# Editing a minibinder against a DUF4783 domain-containing protein

The target is a DUF4783 domain-containing protein from the Bacteroidota/Chlorobiota group.

Target sequence: MSVPKSLVVLLVIGIGGAPSVGRGQPADSTASGPGSTIEDTSAVARRVATAFAEGNARRLLTPSADRVEISLFGNRTFYSSSQAVYVLREFFRRHPSGRFAVGDVMEAGTSFFVRGEYEEARMARRHHVYVRLDQPQGKDLWNLHEVRIEHAAK

Starting binder, 63 residues: MSEKARRDLKKVFRELRSKLLSLVFMFFSEGSGMSVEEFVRQVEMIIDDFIEDLEEWAEKQAQ

Predicted structure:
Amino acid sequence: MSVPKSLVVLLVIGIGGAPSVGRGQPADSTASGPGSTIEDTSAVARRVATAFAEGNARRLLTPSADRVEISLFGNRTFYSSSQAVYVLREFFRRHPSGRFAVGDVMEAGTSFFVRGEYEEARMARRHHVYVRLDQPQGKDLWNLHEVRIEHAAK
Amino acid sequence: MSEKARRDLKKVFRELRSKLLSLVFMFFSEGSGMSVEEFVRQVEMIIDDFIEDLEEWAEKQAQ
């Protein structure tokens, strides 16, 4: 017996506010959700997209949290900011960037989430990428906190 | 409890909240292949991370 996704969400919603996500809004739209929040998040999403498209770990992690969670194909580890740069540089060396497309974005509280598709240059292999950035109190910049990269099945 | 301890505790709870929101975002994203079983496993991992962070916080207060 399968459990519908809507029932699972009821268990989680009490922790945070209702998500405001752009469903079915792939890279063909730059602003599709709530007005002013999307303008700020468009710049953050472009930072993430540009960093992945260029294979530029430093751009992605400048700035970042002091402790960054990185999960590569199910292997999850926490790194310092400088260690995270080296880990992602190695990822880009082994999986050279061909392109990156932003799929979905969501802002909730002081957190901003990006989902996208990373395509390797040589093998055309595709990976799902999930990134979380948080905005520290008293600052306008978004610090990278979490990166997950998973195989895109099919 | 000191102000630093209180602020550190708030950070532990905020991290829990942010990780759960990240998981919800992944689960409901279009093209997600995440099953309900995988979602539950990720919730368990997030709760385990939170418990570990609470234990570390509590040990600092025992100093």

All structures and binding effects here are computed predictions, not experimental measurements.

## The end of helix 1 and its loop

Round 1 tries F28Y at the end of the binder's helix 1, where F28 rests against target K5 and V9. Taken alone, this variant may well bind as tightly as the starting design, which remains the working design. Y28 gains a hydrogen bond to K5's backbone but loses V9, perhaps an even trade.

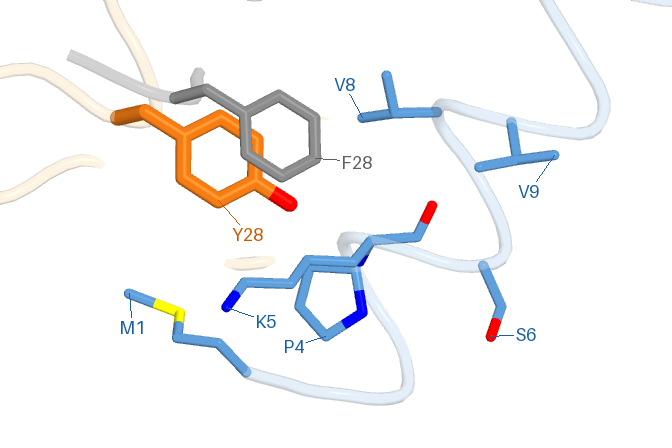
F28Y near target K5 and V9, with the old side chain gray, the new one orange and target residues blue. Dashes in these pictures mark polar contacts in a single prediction; a bond that most other predictions lack is treated as absent in the text.

Round 2 makes M26L+E30D. M26 lies against target Y130 and R148, and loop residue E30 forms a backbone hydrogen bond with target R115. For this variant, predicted binding strength shrinks, so it is dropped. The model cannot place it reliably. Both replacements have less reach, but either could be responsible.

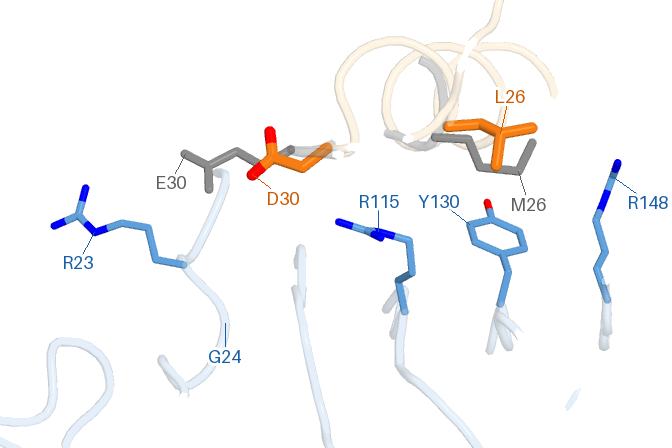
M26L+E30D near target R115, Y130 and R148.

## Helix 2 and the aromatics beside the loop

Round 3 makes Q42N+D49F in helix 2. Q42 hydrogen-bonds to target R148, while D49 forms a salt bridge with target R76 near the like-charged E69. From what the model says, the pair likely diminishes binding, and it is set aside. No dependable pose emerges. Asparagine may fall short of R148, and phenylalanine cannot form a salt bridge.

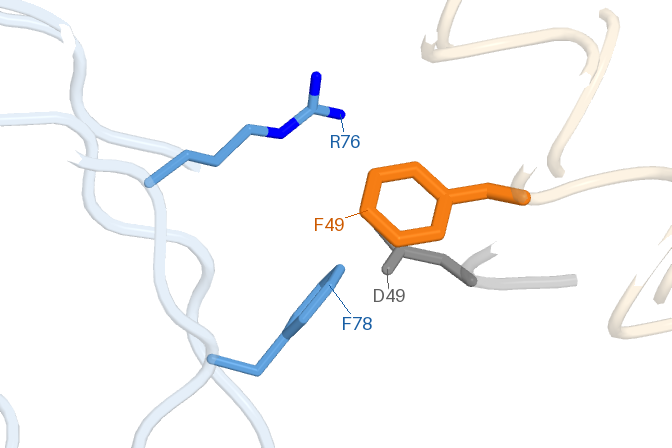
D49F near target R76 and F78.

Round 4 makes F27Y+F39I. F27 lies against target K5, with a backbone hydrogen bond to it, and F39 covers target V8 and V12. If tested, the pair is predicted to come out ahead, and it becomes the working design. Y27 touches K5 and V8 and hydrogen-bonds to the backbone of target V3, while I39 has no lasting target contact. The binder may sit better against this target helix, but neither edit can claim the credit.

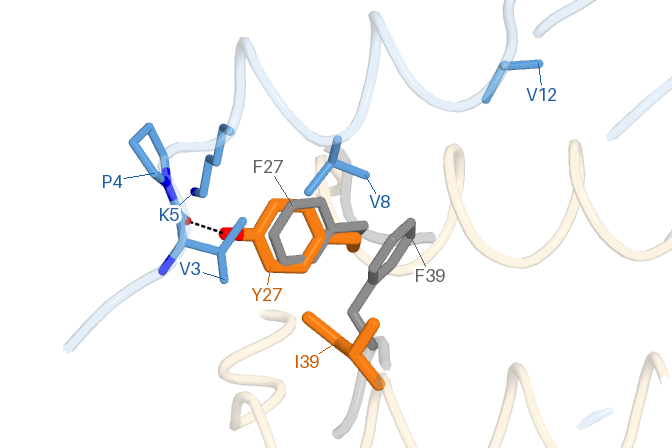
F27Y+F39I near target V3, K5, V8 and V12.

Round 5 tries F28Q, replacing a ring that now meets target K5, V8 and V9. As I read the prediction, this is a non-event for binding, and F28 stays. Q28 makes no consistent contact, and the pose shifts. With tyrosine also tolerated, the position seems to contribute little.

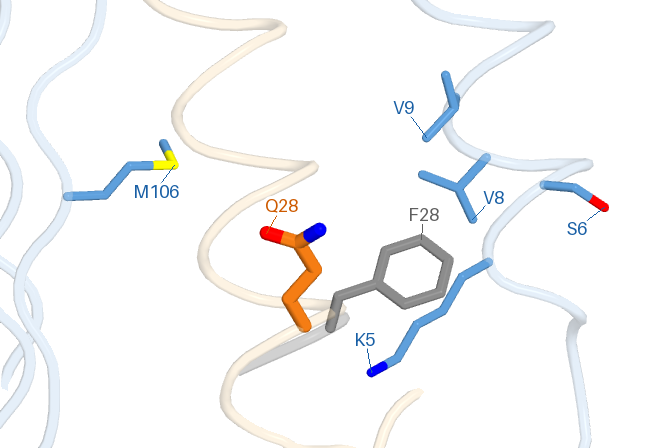
F28Q near target K5, V8 and V9.

Round 6 tries E56D in helix 2, where E56 only grazes target R67. Taken alone, this variant may well match the working design's predicted affinity, and it is not adopted. The shorter D56 loses the contact, which was probably too marginal to matter.

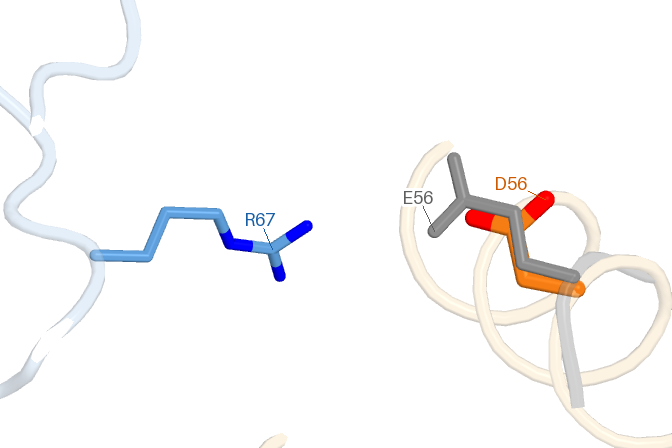
E56D near target R67.

## Helix 1 against the target's strands

Round 7 tries K19H. K19 forms a salt bridge with target E69, close to the positive target R76. For this variant, predicted binding strength shrinks sharply, so K19 stays. The binder's placement becomes uncertain. Histidine is shorter and mostly uncharged at neutral pH, so it probably cannot sustain the bridge.

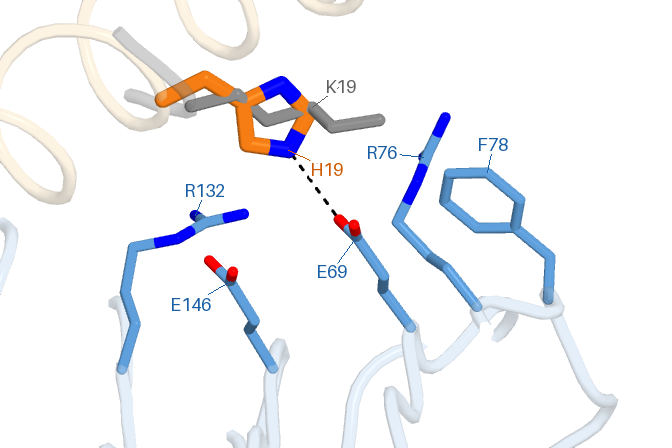
K19H near target E69, R76 and R132.

Round 8 makes L21I+V36N. L21 nestles against target V12 and F113, and V36, in helix 2, against target V3. From what the model says, the pair likely weakens binding, and it is discarded. Its pose is unresolved. Isoleucine's branching near the backbone could spoil the fit, as could a polar asparagine at a greasy contact.

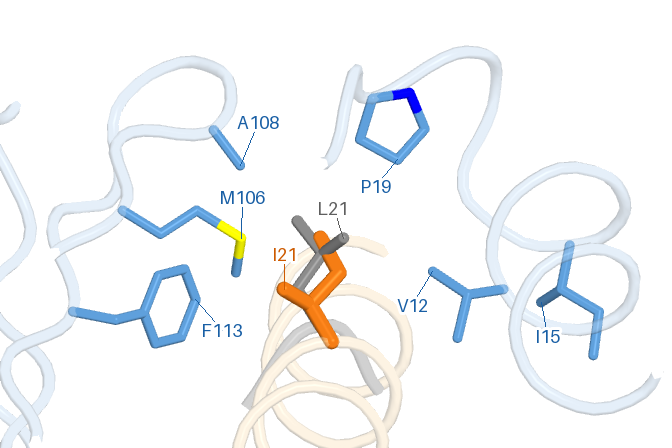
L21I near target V12 and F113.

Round 9 tries E15A. E15 forms a salt bridge with target R132, near the negative target D134. If tested, this variant is expected to fall behind the working design, so E15 stays. The model finds no convincing arrangement. The bridge apparently outweighs any repulsion from D134.

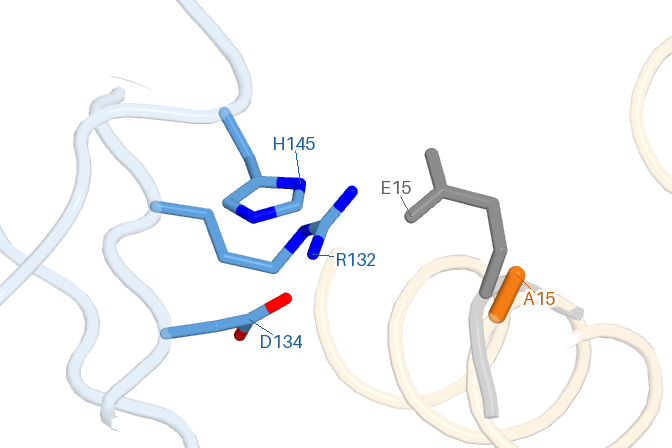
E15A near target R132, D134 and H145.

Round 10 tries S18R. S18 hydrogen-bonds to target S111 and sits against target R132. The way I see it, this is a large predicted loss for binding, and it is rejected. No trustworthy pose remains. Arginine probably crowds a small space while bringing positive charge up against R132.

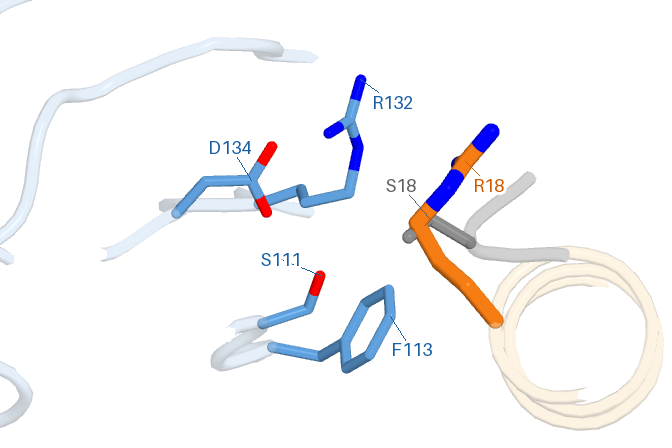
S18R near target S111, R132 and D134.

## Around the loop and the neighboring turn of helix 1

Round 11 tries Y27Q. Y27 contacts target K5 and V8 and hydrogen-bonds to target V3's backbone. Taken alone, this variant may well bind as tightly as the working design in the model, and Y27 is retained. Q27 has no stable target contact, so tyrosine's interactions look dispensable and do not readily explain round 4.

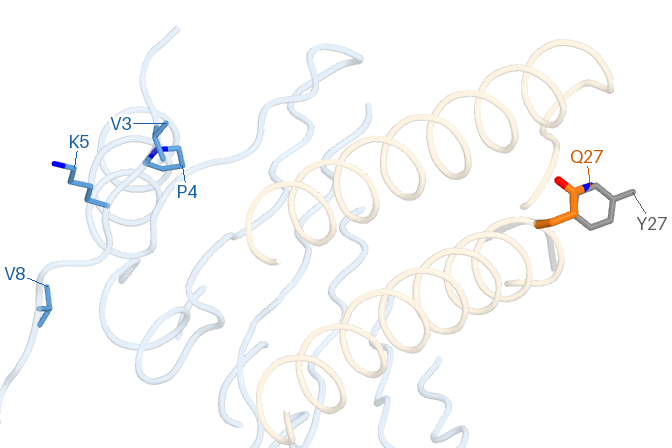
Y27Q near target V3, K5 and V8.

Round 12 makes S29K+E30Q in the loop. S29 brushes target D104, R115 and Y130, and E30 has its backbone hydrogen bond to R115. For this variant, computed binding strength shrinks, and the loop stays unchanged. The pose is uncertain. Together the edits make the loop more positive, which may be unwelcome beside R115, though charge would not explain round 2.

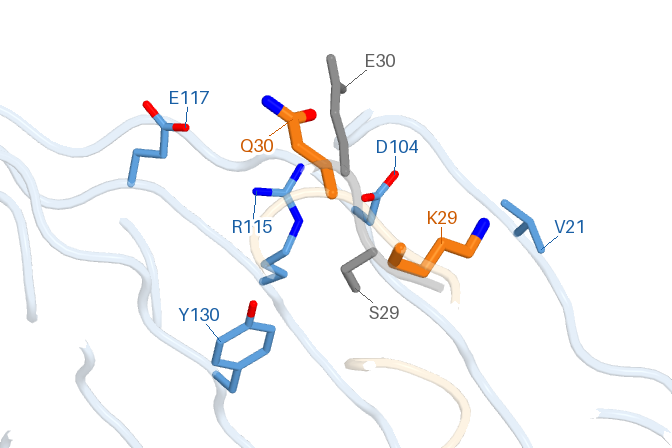
S29K+E30Q laid onto the earlier design's pose, near target D104, R115 and Y130.

Round 13 makes E15Y+V24W. E15 pairs with target R132, and V24 fits against target V8 and V12. From what the model says, the pair likely diminishes binding, and neither edit is kept. The complex is not reliably modelled. Losing the salt bridge could suffice, as in round 9, so tryptophan's effect is unknown.

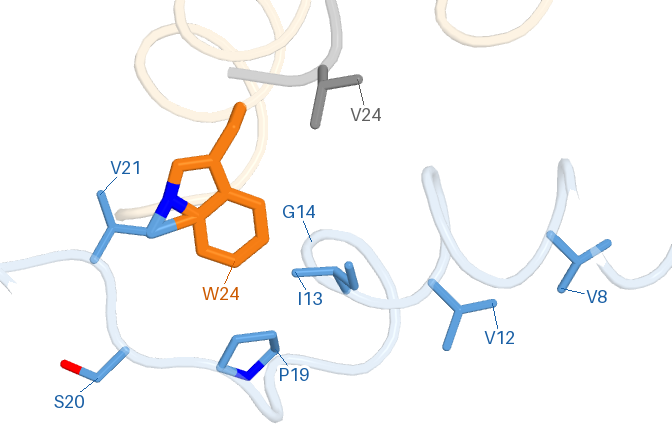
V24W near target V8 and V12.

Round 14 makes F25W+Q42D. F25 lies across target D104, V105, M106, F113, V114, R115 and Y130, while Q42 hydrogen-bonds to target R148. If tested, this variant is predicted to finish far behind, so it is dropped. It has no well-defined pose. Tryptophan may overfill the site, or aspartate may be too short, like asparagine in round 3.

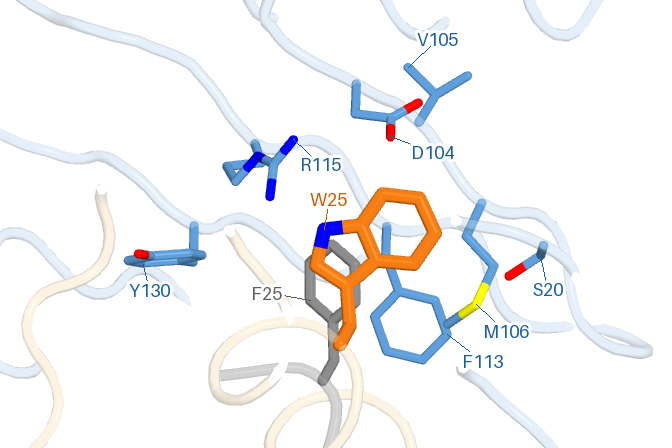
F25W near target M106, F113, R115 and Y130.

## The middle of helix 1

Round 15 tries K19P, again replacing the salt-bridge partner of target E69. As I read the prediction, this is a heavy loss for binding, and K19 remains. The model cannot settle the binder in place. Proline removes the charge, much as histidine does, and probably distorts the helix too.

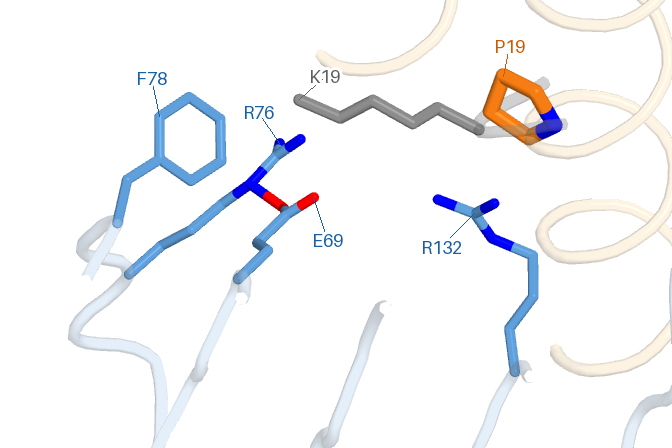
K19P near target E69 and R76.

Round 16 tries S22F, where the small S22 touches only target F113. Taken alone, this variant is predicted to bind far more tightly, and it becomes the working design. F22 contacts target F113, Y130, V131, R132, E146 and R148. Binder E15 also gains a hydrogen bond to target H145, and binder S18 gains bonds to R132 and target D134. The ring likely fills space that serine leaves empty, seating the helix more snugly.

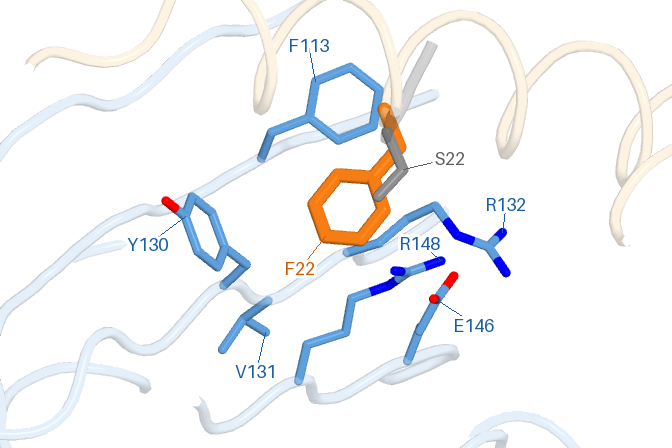
S22F near target F113, Y130, R132 and R148.

Round 17 makes E15D+K19R. E15 bridges to target R132 and hydrogen-bonds to target H145, while K19 bridges to target E69 and leans on R132. For this variant, predicted binding strength shrinks, so it is not kept. Both salt bridges survive, but D15 loses H145, and R19 brings like charge near R132 as well as target R76. Either could cost binding, suggesting that geometry matters alongside charge.

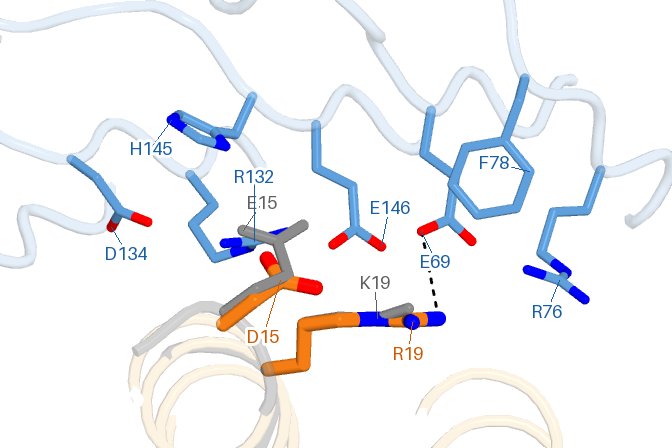
E15D+K19R near target E69, R76, R132 and H145.

Round 18 tries R14L. R14 hydrogen-bonds to the backbone of target Q135 and touches target Q137. From what the model says, the edit likely has no real effect on binding, and R14 stays. L14 keeps neither contact, so this target edge seems to offer little.

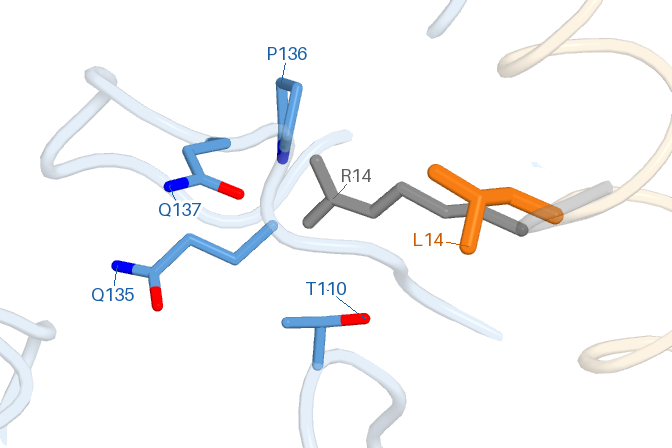
R14L near target Q135 and Q137.

## What the target wants

The best design carries S22F+F27Y+F39I and is predicted, with a confidently modelled interface, to bind far better than the start.

Final sequence: MSEKARRDLKKVFRELRSKLLFLVFMYFSEGSGMSVEEIVRQVEMIIDDFIEDLEEWAEKQAQ

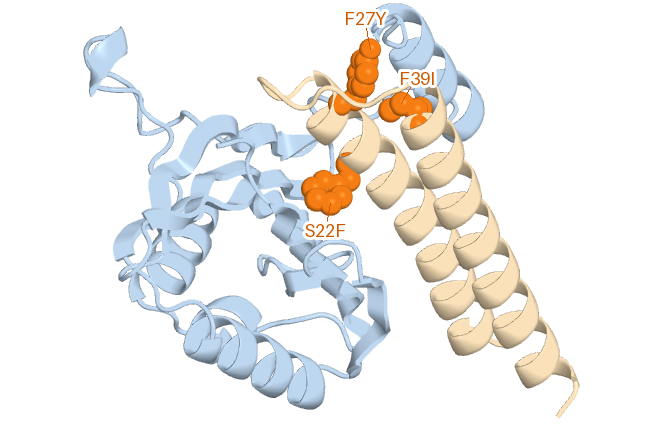
The final complex, with the target pale blue, the binder pale orange and the changed side chains as orange spheres.

The predictions favor a helix that lays hydrophobic side chains across the target's strands around F113 and Y130. Phenylalanine at binder position 22 is the clearest gain. Binder L21, V24, F25 and M26 extend that surface, though each was edited only in a pair.

Beside this patch, the predictions favor glutamate at binder position 15 for target R132 and H145, a small hydrogen-bonding residue at 18, and lysine at 19 for target E69. On weaker, paired evidence, binder Q42 and D49 are worth keeping for target R148 and R76. Binder positions 14, 27, 28 and 56 tolerate the single edits tried.

The changes to avoid, by these predictions, are a bulky positive residue at binder position 18, removing the charge at 15 or 19, proline within the binding helix, and making the loop more positive beside target R115.